# Designing a minibinder for a CGNR zinc finger protein

The target is a zinc finger CGNR domain-containing protein from Hyphomicrobiales.

Target sequence: MPFLGSRLWIDFANSAPVALGDFLATPEGWARWLAAAGLKVGSGLKGAADANLADVHALRAALQRLFDALETGSRPAAPDLDLVNRHLVAGAAPPQFAWRDGRLLVERQEAGDMDPLVAIATDFADFATHYERARLRHCANPECSLIFYDTARNGTRRWCSMSACGNRHKVRSHRMRAAKLECS

Starting binder sequence: MSRERALEMAREMKREFEELGVYPDEEELEDEVEFEIQEKFSPEEFEEYLEVAVEFFKEWVEERKRRAQQ

A model of the two together, with the target as the first chain:
């Protein structure tokens, strides 16, 4: 599973690469992706097994379109922003007063308890108003679907991972060439 | 041993560039190498391996310049 986007929300958008298929096609795939991303489900609320995959896929599609809008300087589609906002609002956890052990405390929801889709939407929100547009890129390999944010010192990256990208597509091309030879 | 891993990575990257028919300049190669080293190696190894891979690609760029002068 590629985690080459330099941001959680971009890595999520890359979770169905053309060469490798959709890692989020099943609840088990979603759980494996979350583990690889270092995301945890908050105790006592929801787990990856409880995820509505339709909601997962809808947010992914919205973020893919938002990436393209940000990259081109186009206006983001209102439905896509509305979807991100719905997750941000659903994840809102205002601080609460509590009385414990003879003390007045302010309790806040910890990041580790955040719903994964809320965490992803929050990463987009933290990113989307102060980025360099020219650093948002599609991989220059024409067979690759991956997108990334270039954090390199000179800002000249063109490939998602030159050492890994070629490997993924060479294996696919080799299988197709071998299949053609068997048919001839 | 560690140097050879960085060289192996750099050779693989060079093969992919050549296969795509692209010949990046030194600045572009530095960026691509920096990313690859960050992804594959610990922070403690980062500077040594970056130097090894950058030097490999400097030689490739100079070879291309020499060929263009012939």
């Amino acid at each position: 599973m590629p985690f080459l986007g330099s941001r959680l929300w971009i890595d999520f958008a890359n979770s169905a690469p053309v060469a490798l298929g959709d890692f989020l096609a099943t609840p088990e795939g979603w759980a494996r992706w979350l583990a690889a991303a270092g995301l945890k489900v908050g105790s006592g609320l929801k787990g990856a097994a409880d995820a509505n995959l339709a909601d997962v896929h809808a947010l992914r599609a919205a973020l893919q379109r938002l990436f393209d809008a940000l990259e081109t300087g186009s206006r983001p589609a209102a439905p896509d922003l509305d979807l991100v906002n719905r997750h941000l609002v659903a994840g809102a956890a205002p601080p609460q007063f509590a009385w414990r052990d003879g003390r007045l405390l302010v309790e806040r929801q910890e990041a580790g308890d955040m719903d994964p889709l809320v965490a992803i939407a929050t990463d987009f929100a933290d990113f989307a108003t102060h980025y360099e547009r020219a650093r948002l890129r599609h991989c220059a390999n024409p067979e690759c679907s991956l997108i990334f944010y270039d954090t390199a010192r000179n800002g000249t990256r063109r490939w998602c991972s030159m050492s890994a990208c070629g490997n993924r597509h060479k294996v696919r091309s080799h299988r197709m060439r071998a299949a053609k030879l068997e048919c001839s | 041993m560690s140097r050879e891993r960085a060289l192996e990575m750099a050779r693989e990257m060079k093969r992919e560039f050549e296969e795509l028919g692209v010949y990046p300049d030194e600045e572009e190669l530095e960026d691509e190498v920096e990313f690859e080293i960050q992804e594959k190696f610990s922070p403690e190894e980062f500077e040594e391996y970056l130097e090894v891979a950058v030097e490999f690609f400097k030689e490739w760029v100079e070879e291309r310049k020499r060929r263009a002068q012939q």

Every structure and binding effect described here is computed rather than measured.

## The surface around the target's W159 and M162

The first variant carries E16F in binder helix 1, and the predicted verdict is beneficial. The original glutamate rests against the target's M162 and G166 and forms a salt bridge with K170. In a shifted pose, phenylalanine meets the target's W159, M162, C165 and R168. Covering this largely nonpolar patch is probably worth more than the lost charge pair. This variant becomes the baseline, the design that later substitutions build on.

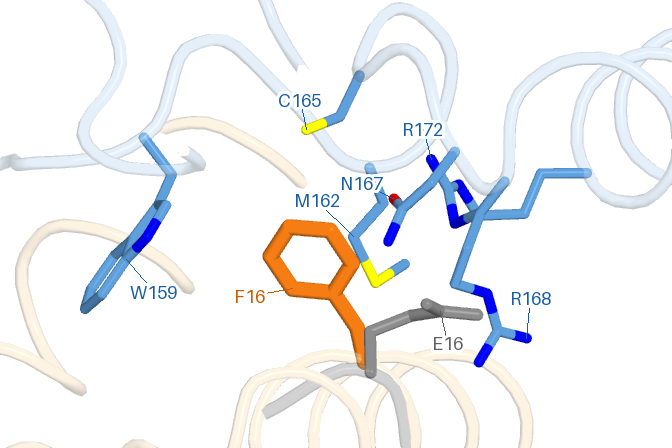
E16F near target residues W159, M162, C165 and R168, with the old side chain in gray, the new one in orange and the target's residues in blue. The close-ups each come from a single predicted structure, whose polar contacts are dashed; some don't hold up in repeat predictions, and the text doesn't count them.

The E32F form, altered in helix 2, is predicted to perform worse than the baseline. The binder's E32 pairs with the target's R157 and hydrogen bonds to the backbone of R158. Phenylalanine gives up both to lie against W159, M162 and S161. The pose also shifts, and binder E30 loses its salt bridge to target R153. In this setting, the new packing apparently fails to repay the polar losses.

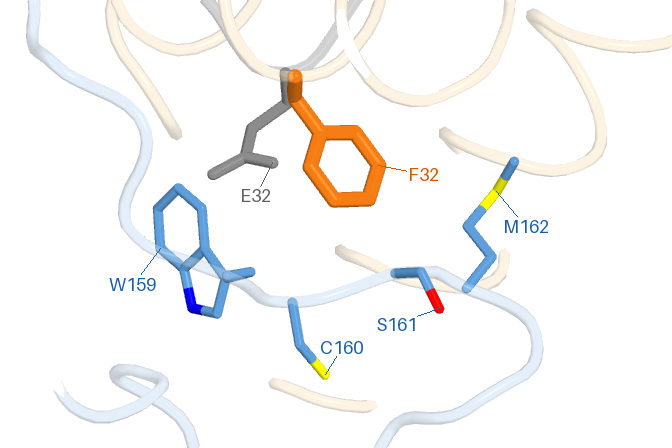
E32F beside the target's W159, S161 and M162.

## Helix 2 and the target's long loop

With D31L+E34F+E36N+K40F, predicted association deteriorates sharply, and no reliable pose emerges. In the baseline, binder D31 hydrogen bonds to the target's loop at N154, G155 and T156, and binder E36 to the backbone of target M162. The binder's E34 and K40 only graze the target. Disrupted backbone bonding is a plausible cause, though no single substitution can be blamed.

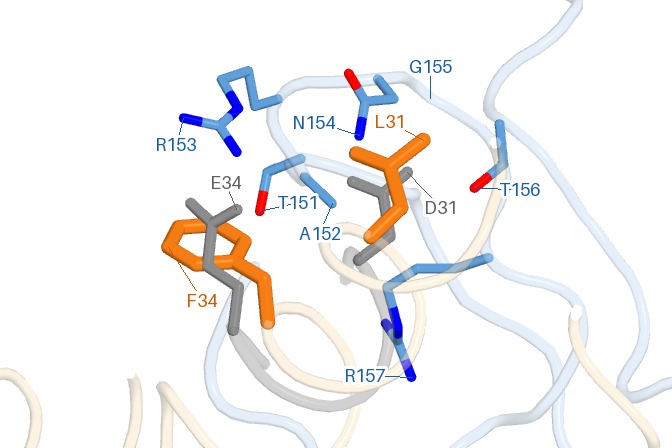
D31L and E34F, overlaid on the earlier pose beside target residues A152 to T156.

For R15Y+E19D+E27R+E28Q, the computed verdict is detrimental. Binder position 15 has little contact either way, while R27 and Q28 make backbone hydrogen bonds to the target's loop. However, the shorter D19 loses a salt bridge to target R168, and the neutral Q28 loses one to target R158. Those losses may outweigh the gains, which include new salt bridges to target R153.

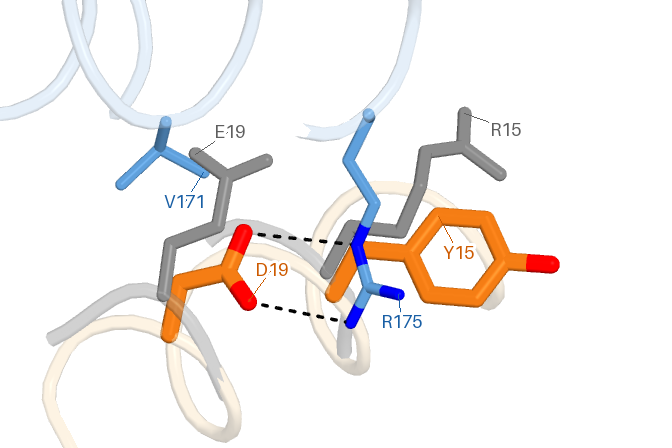
E19D and R15Y with the target's V171 and R175.

The F17Y+E32A+F35W+E36A form is expected to perform far worse than the baseline, and it cannot be placed on the target with confidence. The alanines remove carboxylates that bond to the target's backbone at R158 and M162. The other substitutions enlarge rings already in contact, binder F17 with target W159 and binder F35 with target L4, R157 and S161. Lost bonds, crowding or both could be responsible.

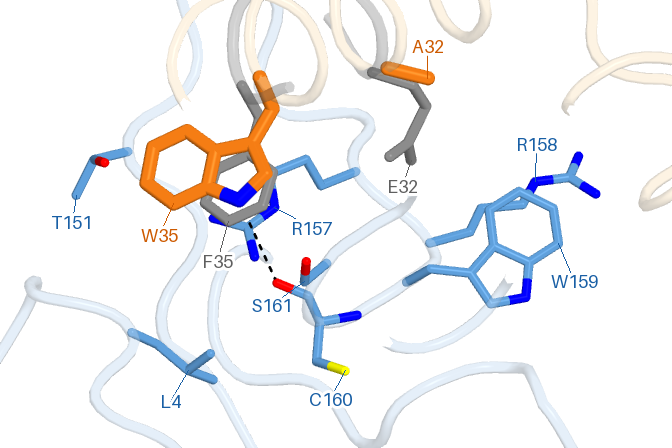
F35W and E32A among the target's L4, R157, R158 and W159.

With E36L alone, modelled association falls steeply, leaving no dependable pose. The binder's glutamate both touches target M162 and hydrogen bonds to its backbone. Leucine might seem a natural neighbor for methionine, but its side chain cannot accept a hydrogen bond, which suggests that the polar tip matters here.

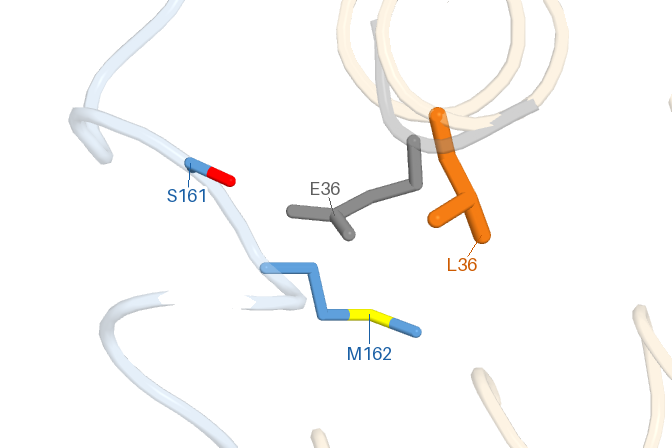
E36L next to the target's S161 and M162.

The prediction for E28L+E32Y+E36L+K40I is strongly detrimental, again without a trustworthy pose. The variant removes the binder's salt bridges to target R158 and R157, while position 40 has little contact to lose. Since E36L is so damaging by itself, the result says little about its companions.

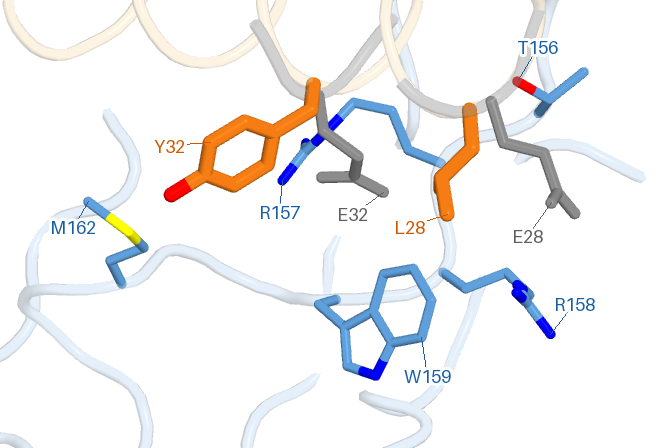
E32Y and E28L, overlaid on the earlier pose near the target's R157, R158 and W159.

The E36D form is predicted to fare far worse than the baseline. Aspartate keeps the charge and the bond to target M162's backbone, and adds hydrogen bonds to S161 and S163. But it no longer packs against M162, the pose moves, and binder F16 loses touch with target W159 and R168. A shorter side chain may pull the binder out of position to reach its partners. Taken with E36L, this suggests that position 36 needs glutamate's length as well as its polar end.

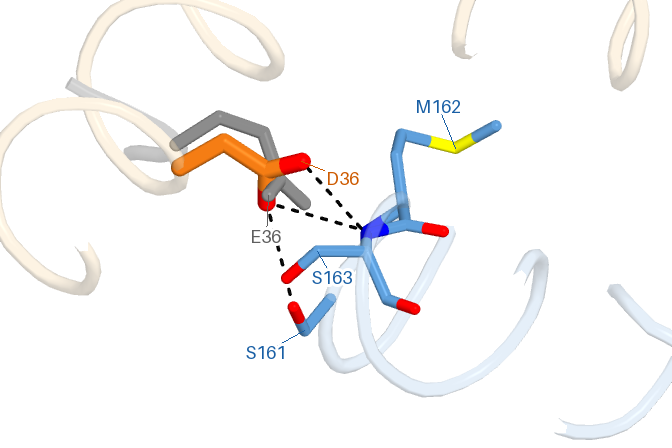
E36D with the target's S161, M162 and S163.

## The binder's connecting loop and flanking helices

With V22E, in the loop between helices 1 and 2, predicted association improves. Valine simply leans on the target's W159. Glutamate preserves that contact and adds a salt bridge to the neighboring R158, while binder E34 regains one with target R153. An acid seems well suited to this arginine-rich stretch, and V22E joins the baseline.

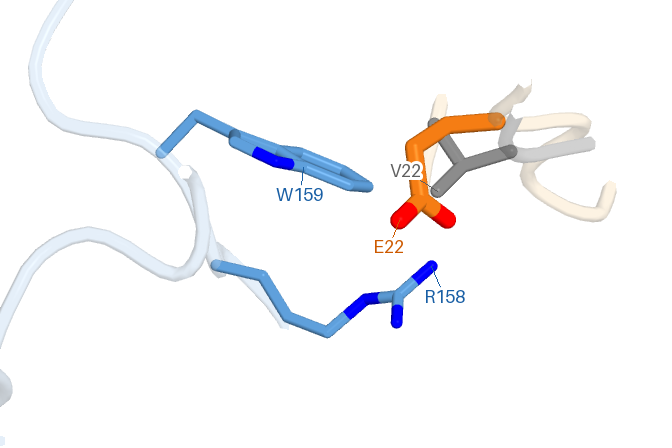
V22E beside the target's R158 and W159.

For L20R+E27Q+E34H+F35Y, the modelled verdict is severely detrimental, and the binder's placement becomes uncertain. In the baseline, binder L20 touches target N141, E27 lies against target N154 and T156, E34 pairs with target R153, and F35 rests on target R157 and S161. Making the binder less negative near a basic surface could hurt, as could adding a hydroxyl at position 35, but the effects cannot be separated.

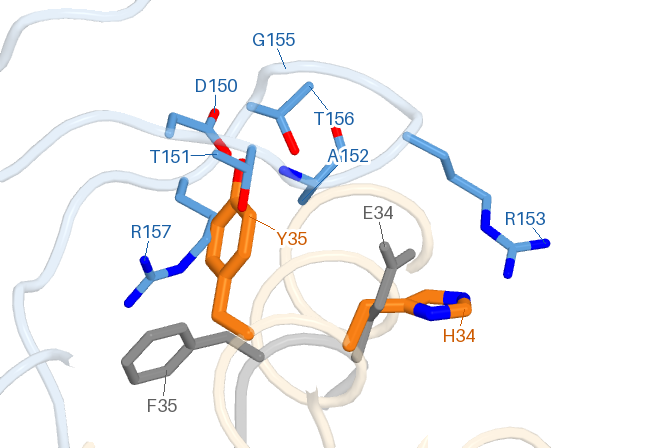
F35Y and E34H, overlaid on the earlier pose near the target's A152, R153 and R157.

The E27K+E32F+V33A+E39Q form is predicted to outperform the baseline. Binder K27 stays against target N154 and gains a backbone hydrogen bond to T156. Binder F32 trades the glutamate's polar bonds for packing across target W159, S161 and M162. Positions 33 and 39 have little or no target contact before or after. Elsewhere, binder E28 and E30 gain hydrogen bonds to the target's loop, while E22 loses its salt bridge and F16 its contact with target W159.

E32F alone was unfavorable on an earlier baseline despite the same ring contacts, so its effect may depend on its surroundings. The contacts do not reveal which substitution deserves the credit, and all four are carried forward.

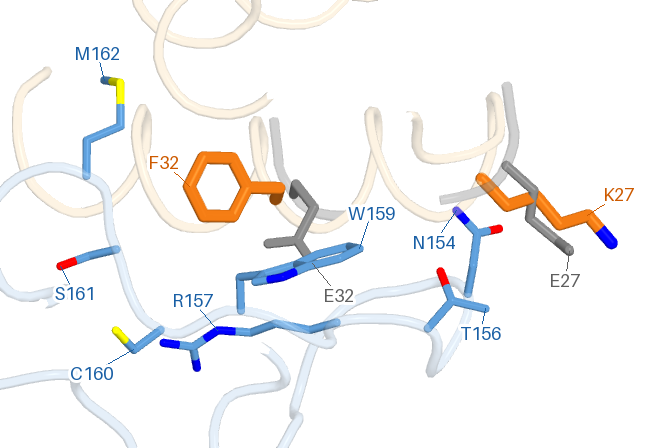
E32F and E27K with the target's N154, T156, W159, S161 and M162.

With the reversion E22V, computed association seems to hold. Binder E22 now only rests against target W159, which valine does too. The glutamate's earlier advantage probably depended on the salt bridge it has since lost. The baseline keeps E22.

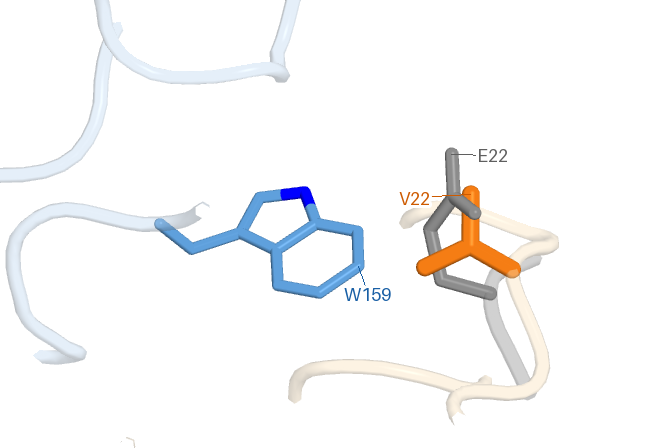
E22V against the target's W159.

## Around the target's N154 to R158

The predicted verdict on E28K+D31E+K40R+F46W is heavily detrimental, with no credible pose. E28K puts a positive charge where the binder paired with target R158, and D31E lengthens a side chain that bonds closely with target N154, G155 and T156. Either is a likelier cause than the changes at binder positions 40 and 46, which have little or no contact.

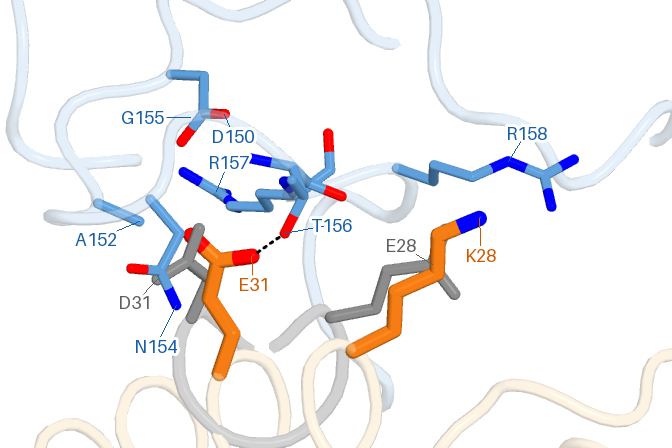
D31E and E28K near the target's N154, G155, T156 and R158.

The E12Q+L20D+P24S+D31E form is expected to do far worse than the baseline, and its pose is unresolved. Binder E12 and P24 previously touched target M162 and W159 respectively, while L20 only skimmed the surface. D31E appears in another large setback, hinting that the target's loop fits aspartate specifically. Losing proline could also loosen the binder's own loop, so that reading remains tentative.

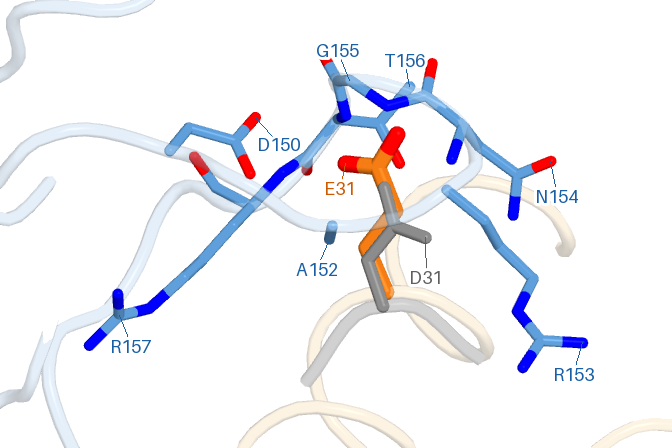
D31E, overlaid on the earlier pose among the target's D150, N154, G155 and T156.

With F35V, modelled association appears unchanged. The binder's phenylalanine spans target L4, R157 and S161, whereas valine reaches only R157. Binder L20 picks up a contact with target H169, and binder E28 loses its packing against target R158. The full ring seems dispensable, though the baseline retains F35.

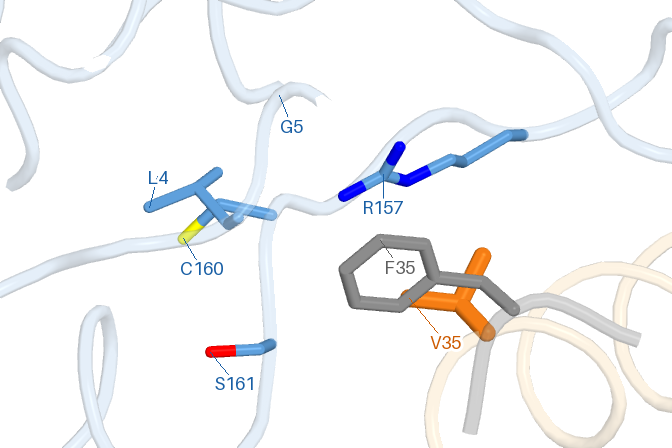
F35V with the target's L4, R157 and S161.

For K27R, the predicted effect is inconsequential. Both residues lie against target N154 and make a backbone hydrogen bond to T156, so these long, basic side chains look interchangeable here. The binder keeps K27.

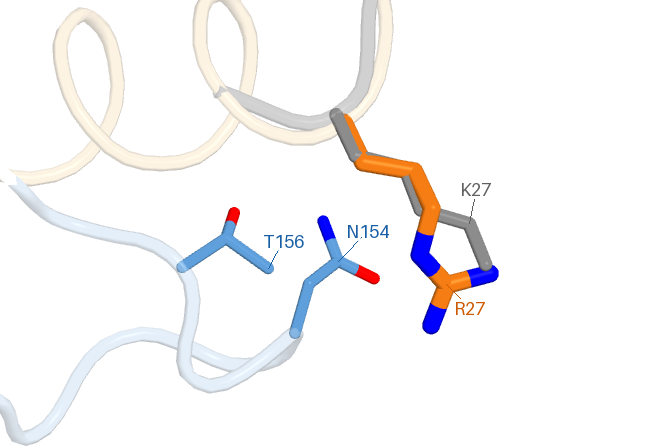
K27R beside the target's N154 and T156.

The E28D form is predicted to perform far worse than the baseline and yields no convincing pose. Binder E28 lies along target R158, forms a salt bridge with it and makes a backbone hydrogen bond to T156. Aspartate has the same charge but is one carbon shorter, so it may lack the reach, and it is also less favorable in a helix. E28 stays.

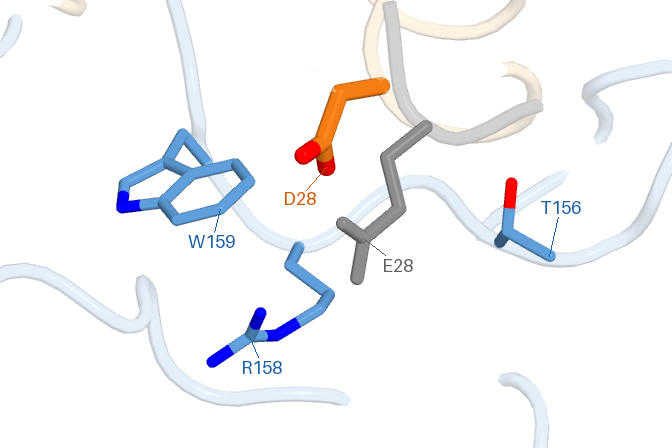
E28D, overlaid on the earlier pose near the target's T156, R158 and W159.

## The whole interface

The best design carries E16F+V22E+E27K+E32F+V33A+E39Q. It is predicted to be far better than the starting binder, and its interface is modelled with confidence.

Final binder sequence: MSRERALEMAREMKRFFEELGEYPDEKELEDFAEFEIQQKFSPEEFEEYLEVAVEFFKEWVEERKRRAQQ

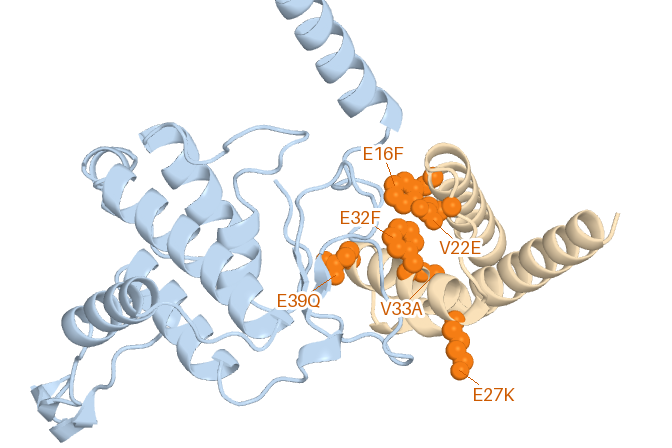
The final complex, with the target in pale blue, the binder in pale orange and side chains that differ from the start as orange spheres.

The predictions favor a binder that presents acids of particular lengths to the target's long loop. That means glutamate at position 28 for target R158, glutamate at 36 for the backbone of target M162, and probably aspartate at 31 for target N154 to T156. Single substitutions support the first two, whereas position 31 was only changed alongside others.

They also favor nonpolar cover for the target's W159, M162 and C165. Phenylalanine at binder position 16 is the clearest case, with F17 and P24 adding contact. Phenylalanine at 32 is supported only together with its accompanying substitutions. There is more freedom elsewhere in the final binder, where position 22 accepts glutamate or valine, 27 lysine or arginine, and 35 phenylalanine or valine.

The changes to avoid, according to these predictions, are shortening the binder's E28 or E36, making position 36 hydrophobic, and replacing several loop-facing acids with nonpolar residues at once. On this target, an acid's reach appears to matter along with its charge.